Biochemist: The site on DGCR6, from Caligidae, is mostly helical, with oily side chains lying among charged ones. How can a nanobody cover the first kind without leaving the second buried and unpaired?

Target: MQSEDGTCSEEVNSEDPQADVQSRVYHNLEELQKMAQSIPRQFQQRLPTELLSVIAAALAQGQIFEIVEALLDVQQATEKNLFQQRLEFLHKHTVEKKEFQEHYKSTICSSDESAILNLTKELDKQEEIMKKRHKEQLKQSDMRLILQLDQKLMDQQVTLEKAGLPGFHVTNEPNEIRLQMYLLDFIRRLNPNKRLK

Starting nanobody: EVQLQASGGGLVQPGGSLRLSCAASGIILSFFLTSWYRQAPGKQREVVATIFRGGGTNYQDSVEGRFTISRDMAKNTVYLQMNSLKPEDTAVYFCNALLVGKGLEEYWGQGTQVTVSS

A model of the two together, with the target as the first chain:
């Protein structure tokens, strides 16, 4: 780009690939600093300007935005699938409870008065056994779903670490994970090709 | 519709105890990273305790040993047992749920006041 007299202008920087990268780095850093101020102070202290600058530079290459979007899409699809599996599991419990209540009614209605007290006691006992079994089954099912969610989180951490994004590594420490989640949210919101609804 | 309903706050003497509850609807809390935050007047909100999907916990140094985070998966509820309360624990306490790995989905309860009067 040039002025009418052929004199270089600020557009010289827009035609220089290195100047365009530097402009994106400054934009990225400014936005990251703004977003970092919106999180609790104890986490702000973990995001010094030096770290945000390296992240801003990494983002200016462009490839990191696509990686983050892909990882978030995979995570969302996984969550949706696992939540649907849980709903189907709960539906099975609901059907069993309904069938038991119908059996309860039928048994009492078809019995003479001399047997009702003993039958009611037995049916109430069976109902309690079913409720305890449903509670234990749901607990075991949820633990299995949680392991799958945790595996996907670890895969995400590995991918981002291998991509060279500072601030990401395999960890199960709650505060480290929360910091990583803040950083991912910042990167997603900063992505020029994708806007959060 | 997602709702986090925090309750159990109140006025207590130093050295006393309270148990906070946060009941959730519209989400399954056990799949979230669940935390209790607090905000004292004129101060910024700070994380106090966190429980992970797998049951691991983490605490702010100032409350470790005194506060315990726990949950009941069947009731979709997370708790904060607060023992040996001090005047500096006075704050509005909020529950928070974050869907780990997505970074997009975070929910806040409306808060419950805890006051420790000397």
């Amino acid at each position: 780009m040039q002025s009418e007299d052929g004199t270089c202008s600020e557009e010289v920087n827009s035609e220089d690939p290195q100047a365009d990268v530097q402009s994106r780095v400054y934009h990225n850093l400014e936005e990251l600093q703004k977003m970092a101020q919106s999180i609790p102070r104890q986490f702000q202290q973990r995001l010094p300007t030096e770290l945000l600058s390296v992240i801003a530079a990494a983002l200016a290459q462009g490839q990191i935005f696509e990686i983050v979007e892909a990882l978030l899409d995979v995570q969302q699809a996984t969550e949706k699938n696992l939540f649907q599996q849980r709903l189907e599991f709960l539906h099975k419990h609901t059907v069993e409870k309904k069938e038991f209540q119908e059996h309860y009614k039928s048994t009492i209605c078809s019995s003479d008065e001399s047997a009702i007290l003993n039958l009611t006691k037995e049916l109430d006992k069976q109902e309690e056994i079913m409720k305890k079994r449903h509670k234990e089954q749901l607990k075991q099912s949820d633990m299995r779903l949680i392991l799958q969610l945790d595996q996907k989180l670890m895969d995400q951490q590995v991918t981002l670490e291998k991509a060279g994004l500072p601030g990401f590594h395999v960890t199960n420490e709650p505060n480290e994970i929360r910091l990583q989640m803040y950083l991912l949210d910042f990167i997603r919101r900063l992505n020029p090709n994708k806007r959060l609804k | 519709e997602v709702q986090l309903q925090a309750s159990g706050g109140g006025l207590v003497q130093p050295g006393g105890s309270l148990r906070l509850s946060c009941a959730a609807s519209g989400i399954i809390l056990s799949f979230f990273l669940t935390s209790w935050y607090r905000q004292a007047p004129g101060k910024q909100r700070e994380v106090v305790a966190t429980i992970f999907r797998g049951g691991g916990t983490n605490y702010q140094d100032s409350v470790e040993g005194r506060f315990t985070i726990s949950r009941d998966m069947a009731k979709n509820t997370v708790y904060l047992q607060m023992n040996s309360l001090k005047p500096e624990d006075t704050a509005v306490y909020f529950c928070n749920a974050l869907l780990v790995g997505k970074g997009l989905e975070e929910y806040w309860g409306q808060g419950t006041q805890v006051t420790v009067s000397s």

Structural biologist: That depends on where each side chain lands. Every structure and change in binding here is computed, not measured. Numbering runs sequentially along each chain; mutated residues are always the nanobody's, and the residues they touch are the target's.

Biochemist: Take Ser30 to Lys in CDR1 with Arg53 to Trp in CDR2. Ser30 grazes Asp142 and Ile146. Arg53 lies against Ile146 and Leu149, hydrogen-bonds to the Leu149 backbone and forms a salt bridge with Asp150.

Structural biologist: The pair is predicted to be very harmful, and no reliable binding arrangement emerges. Tryptophan cannot replace the salt bridge, though the lysine may share the blame.

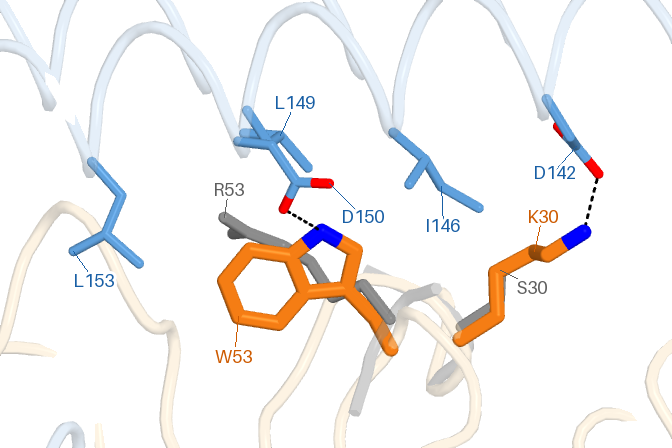
Ser30 to Lys and Arg53 to Trp near target Asp142, Ile146, Leu149 and Asp150, with old side chains gray, new ones orange and target residues blue. Dashes in these pictures mark polar contacts in a single prediction; some don't hold up in repeat predictions, and the text doesn't count them.

Biochemist: What about Ser30 to Ile alone, beside Asp142 and Ile146?

Structural biologist: That is predicted to be helpful, and becomes the current lead. Isoleucine rests against both residues, probably because its larger nonpolar side chain covers surface that serine hardly reaches.

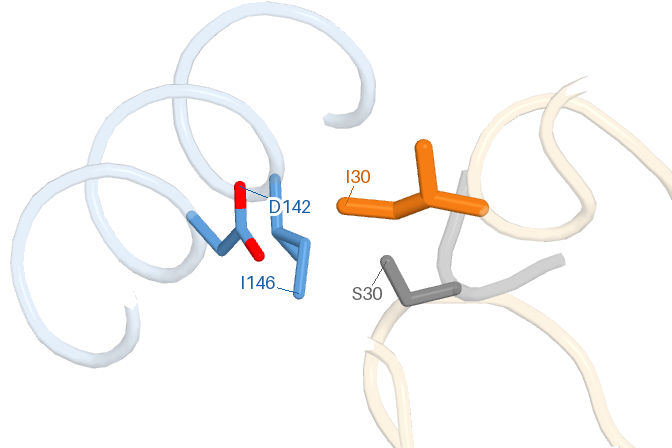
Ser30 to Ile beside target Asp142 and Ile146.

Biochemist: Next, Arg53 to Ser with Gly54 to Lys. The arginine pairs with Asp150, while the glycine brushes Ile146 and Asp150.

Structural biologist: This mutant is predicted to be severely harmful, leaving the complex uncertain. A neighboring lysine apparently cannot stand in for arginine, although losing glycine's flexibility could also matter.

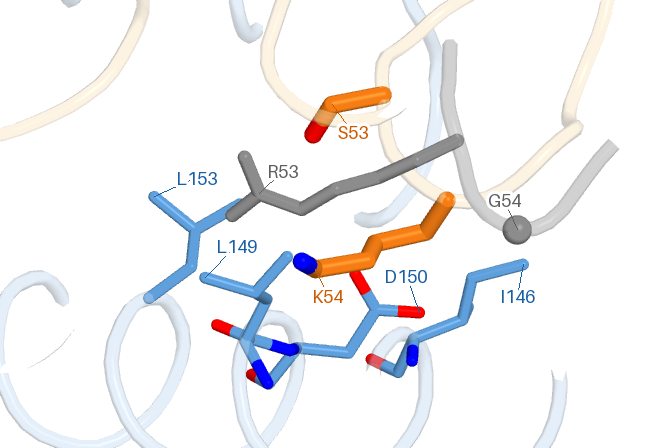
Arg53 to Ser and Gly54 to Lys, overlaid on the earlier pose near target Ile146, Leu149 and Asp150.

Biochemist: And Arg53 to Phe with Leu33 to Ser? That CDR1 leucine touches Pro174, Arg178 and Met181.

Structural biologist: The combination is predicted to be very harmful, with no dependable docking. It removes both a charge partner and nonpolar bulk. Suspicion falls on losing Arg53, but that mutation never comes alone.

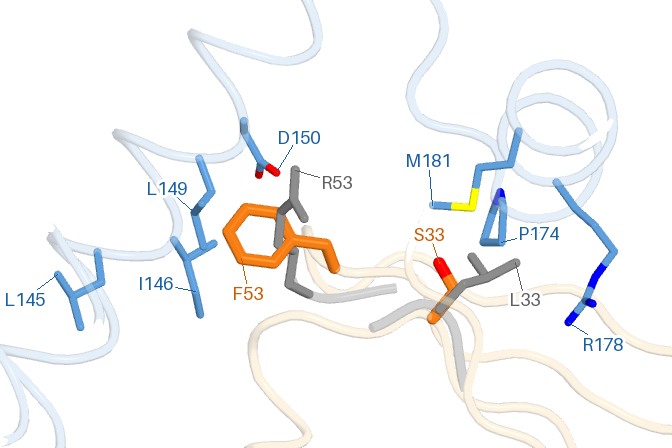
Leu33 to Ser and Arg53 to Phe, overlaid on the earlier pose near target Leu149, Asp150, Pro174, Arg178 and Met181.

Biochemist: Consider Asn58 to Tyr in CDR2. The asparagine sits against Pro174 and Asn175, hydrogen-bonding to Glu173 and the Asn175 backbone.

Structural biologist: By itself, it is predicted to be highly harmful. The nanobody has no convincing placement, perhaps because a bulky ring cannot reproduce the compact amide's hydrogen bonds.

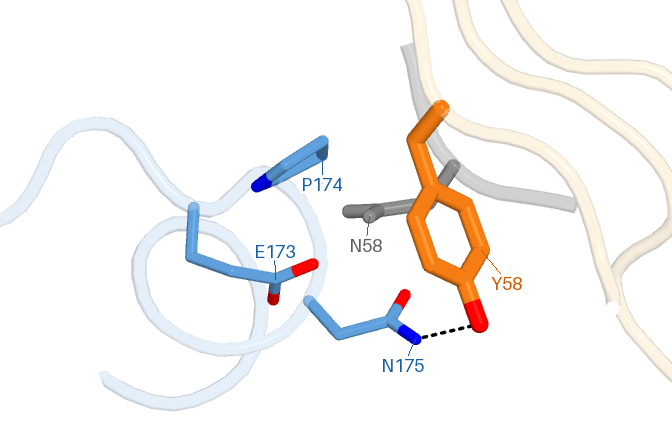
Asn58 to Tyr beside target Glu173, Pro174 and Asn175.

Biochemist: How about Ile28 to Val, where CDR1 meets Phe83?

Structural biologist: That trim is predicted to be harmless, with no clear gain, so the current lead keeps isoleucine. Valine touches Phe83 and Arg86, suggesting that either branched side chain serves.

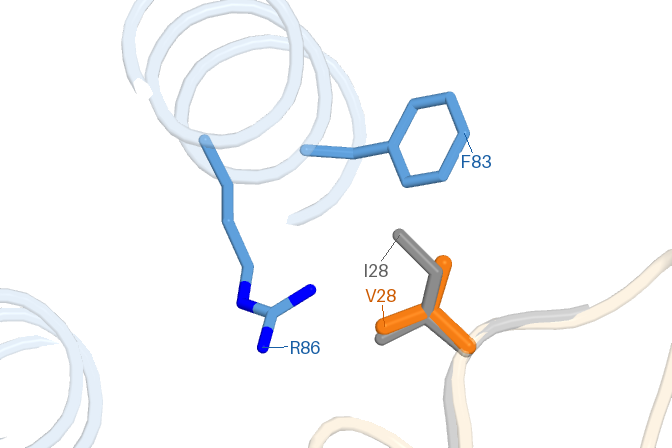
Ile28 to Val beside target Phe83 and Arg86.

Biochemist: Suppose we combine Phe31 to Leu and Phe52 to Leu. Phe31 contacts Phe83 and Leu149; Phe52 covers Leu153, Pro174, Ile177 and Met181.

Structural biologist: Together they are predicted to be harmful. Leu31 merely skims Leu149, while Leu52 gains Asn172 but loses Leu153 and Met181. Smaller side chains probably cover this oily surface less well, though their shares cannot be separated.

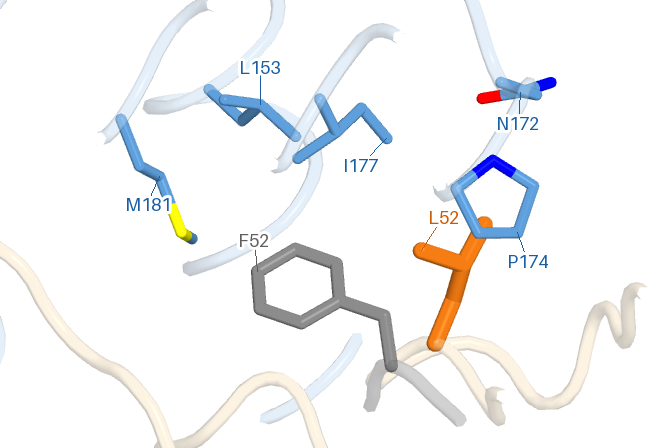
Phe52 to Leu among target Leu153, Asn172, Pro174, Ile177 and Met181.

Biochemist: What of Phe31 to Tyr, at Phe83 and Leu149, with Leu98 to Val? That CDR3 leucine leans on Arg178 and Met181.

Structural biologist: Modest as they look, they are predicted to be very harmful, and no trustworthy complex results. A buried hydroxyl or valine's shorter reach might be responsible.

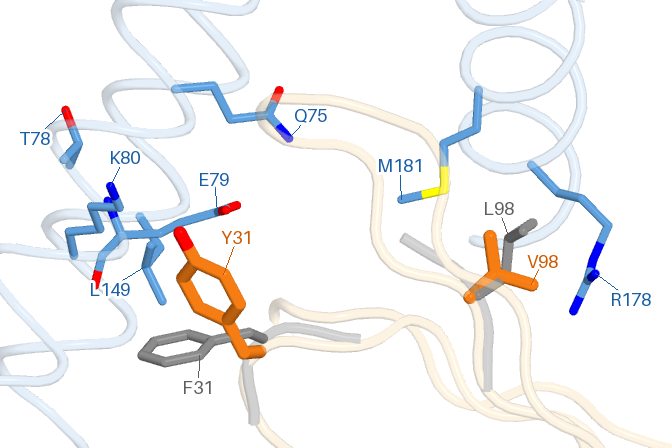
Phe31 to Tyr and Leu98 to Val, overlaid on the earlier pose near target Glu79, Leu149, Arg178 and Met181.

Biochemist: Then Gly101 to Asn in CDR3? Glycine only lightly touches Leu72, Gln75 and Arg188.

Structural biologist: The mutation is predicted to be strongly harmful, leaving the docking unresolved. Such faint contacts don't explain that; the loop may need glycine's small size or backbone freedom.

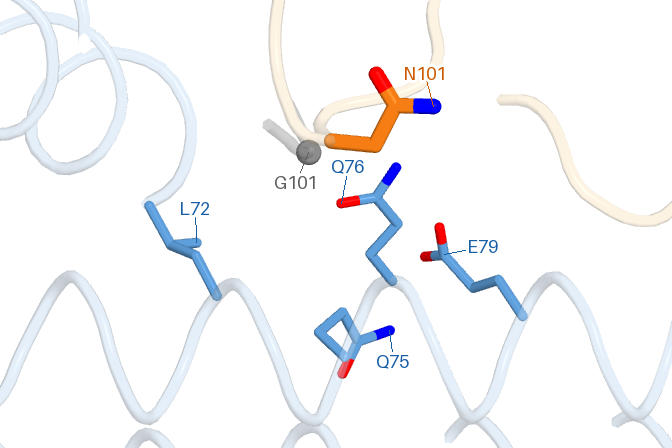
Gly101 to Asn near target Leu72, Gln75, Gln76 and Glu79.

Biochemist: Take Leu29 to Gly with Gly56 to Ser. Leu29 has no consistent partner, and Gly56 grazes Pro174.

Structural biologist: This pairing is predicted to be helpful, and joins Ile30 in the current lead. Gly29 brushes Phe83, and Ser56 still just reaches Pro174. The nanobody shifts: its Ile27 meets Phe83 and its Ile30 gains Arg86 and Leu149, while its Phe31 leaves Phe83 and Leu149. A more flexible CDR1 may allow this repacking, but neither mutation can be credited alone.

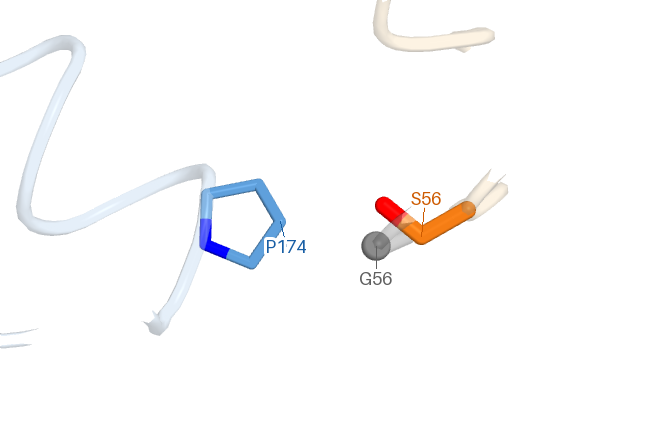
Gly56 to Ser beside target Pro174.

Biochemist: Now Ile28 to Val with Leu33 to Pro? Here Ile28 hardly touches Phe83, and Leu33 rests on Arg178.

Structural biologist: The mutant is predicted to be harmless, about level with the current lead, and is not kept. It docks differently, with Pro33 on Phe83 and Val28 skimming Pro174, so it says little about whether proline fits leucine's old place.

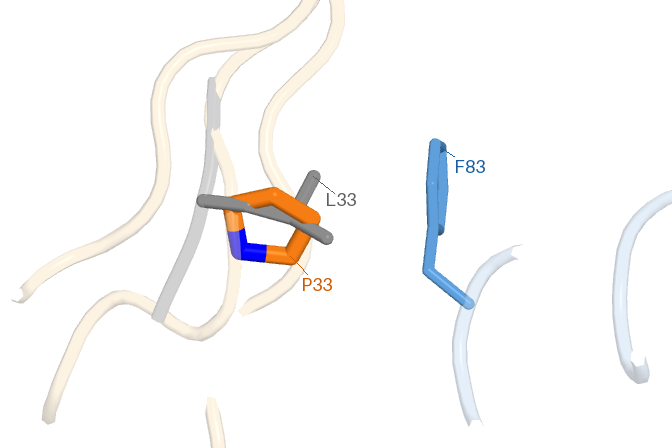
Leu33 to Pro near target Phe83, with the old binder overlaid on the new pose.

Biochemist: What about Lys102 to Tyr in CDR3? Lysine forms a salt bridge with Asp73 and lies along Gln76.

Structural biologist: That exchange is predicted to be very harmful. Tyrosine keeps Gln76 but loses the salt bridge, a likely cause, and the nanobody's Val100 leaves Glu79. New polar links to target Arg178 apparently do not compensate.

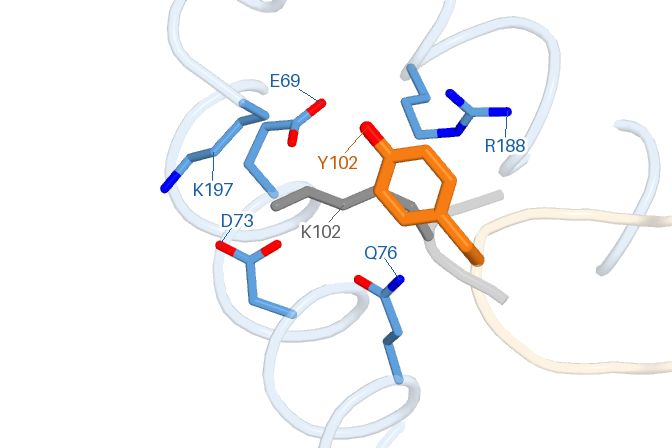
Lys102 to Tyr near target Asp73, Gln76 and Arg188.

Biochemist: And Phe32 to Leu in CDR1, where the ring contacts Leu153, Ile177 and Met181?

Structural biologist: It is predicted to be very helpful, and enters the current lead. Leucine releases Leu153 but keeps the other two, while the nanobody's Ile28 settles against Phe83 and Leu87 and makes a backbone hydrogen bond with Arg86. Leucine's shape may let the whole loop seat better.

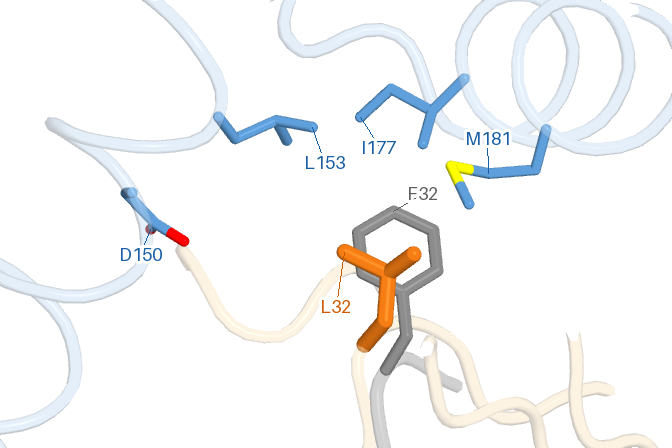
Phe32 to Leu among target Leu153, Ile177 and Met181.

Biochemist: Consider Leu32 to Ile with Leu104 to Val. Leu32 touches Ile177 and Met181; Leu104, in CDR3, touches Met181, Tyr182 and Asp185.

Structural biologist: These are predicted to be harmful. Ile32 adds Leu153, but Val104 loses Tyr182, and the nanobody's Ile28 gives up its recent gains. Branching nearer the backbone may disturb either loop.

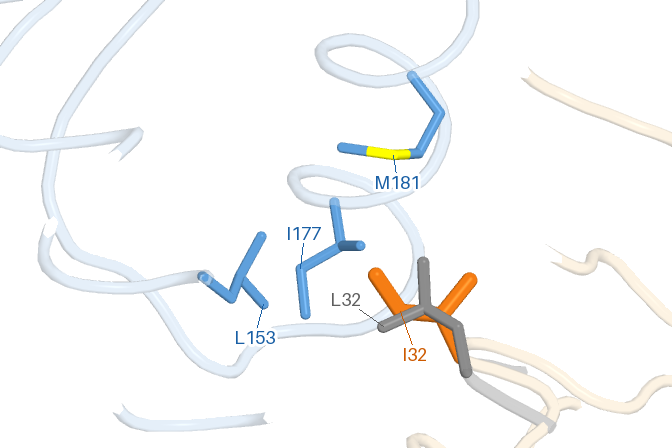
Leu32 to Ile among target Leu153, Ile177 and Met181.

Biochemist: How about Leu33 to Glu? Leucine now lies against Pro174, Ile177 and Arg178.

Structural biologist: Despite the nearby arginine, it is predicted to be severely harmful. The nanobody docks differently, with Glu33 against Phe83. The largely nonpolar original site probably disfavors a buried charge.

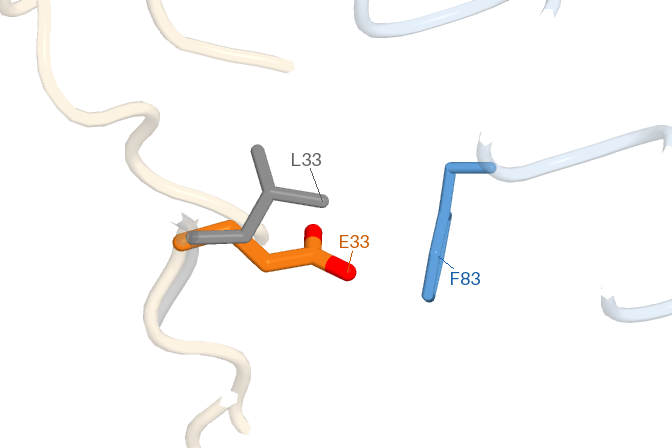
Leu33 to Glu near target Phe83, with the old binder overlaid on the new pose.

Biochemist: Which design comes out best?

Structural biologist: The one combining Leu29 to Gly, Ser30 to Ile, Phe32 to Leu and Gly56 to Ser. Its predicted binding is far better than the start's, with a confidently modelled interface.

Final nanobody: EVQLQASGGGLVQPGGSLRLSCAASGIIGIFLLTSWYRQAPGKQREVVATIFRGGSTNYQDSVEGRFTISRDMAKNTVYLQMNSLKPEDTAVYFCNALLVGKGLEEYWGQGTQVTVSS

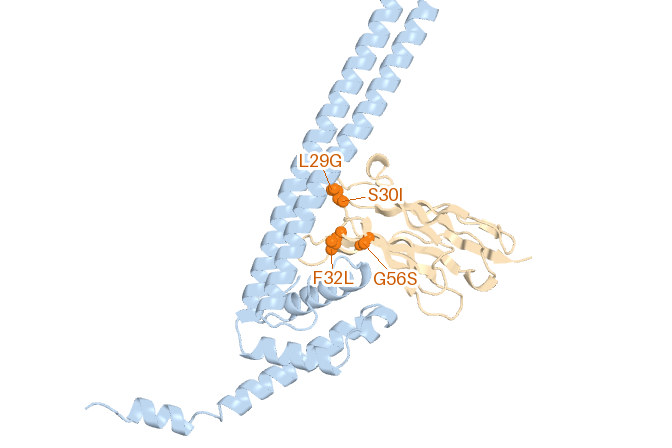
The final complex, with the target pale blue, the nanobody pale orange and side chains differing from the start as orange spheres.

Biochemist: So what does this target want?

Structural biologist: The predictions favor aliphatic CDR1 side chains: Ile28 on target Phe83 and Leu87, Ile30 on Leu145 and Ile146, and Leu32 and Leu33 around Ile177. Around these, the nanobody supplies polar partners: Arg53 for Asp150, Asn58 for Glu173 and Asn175, and Ser35, Asn96 and Glu106 for Arg178, though those last three are never varied.

They also favor keeping the nanobody's Gly101 and Lys102 and, on evidence from paired mutations only, its Phe52, Arg53, Leu98 and Leu104. They argue against a negative charge at binder position 33, and against aromatic rings replacing the polar side chains at 53, 58 or 102.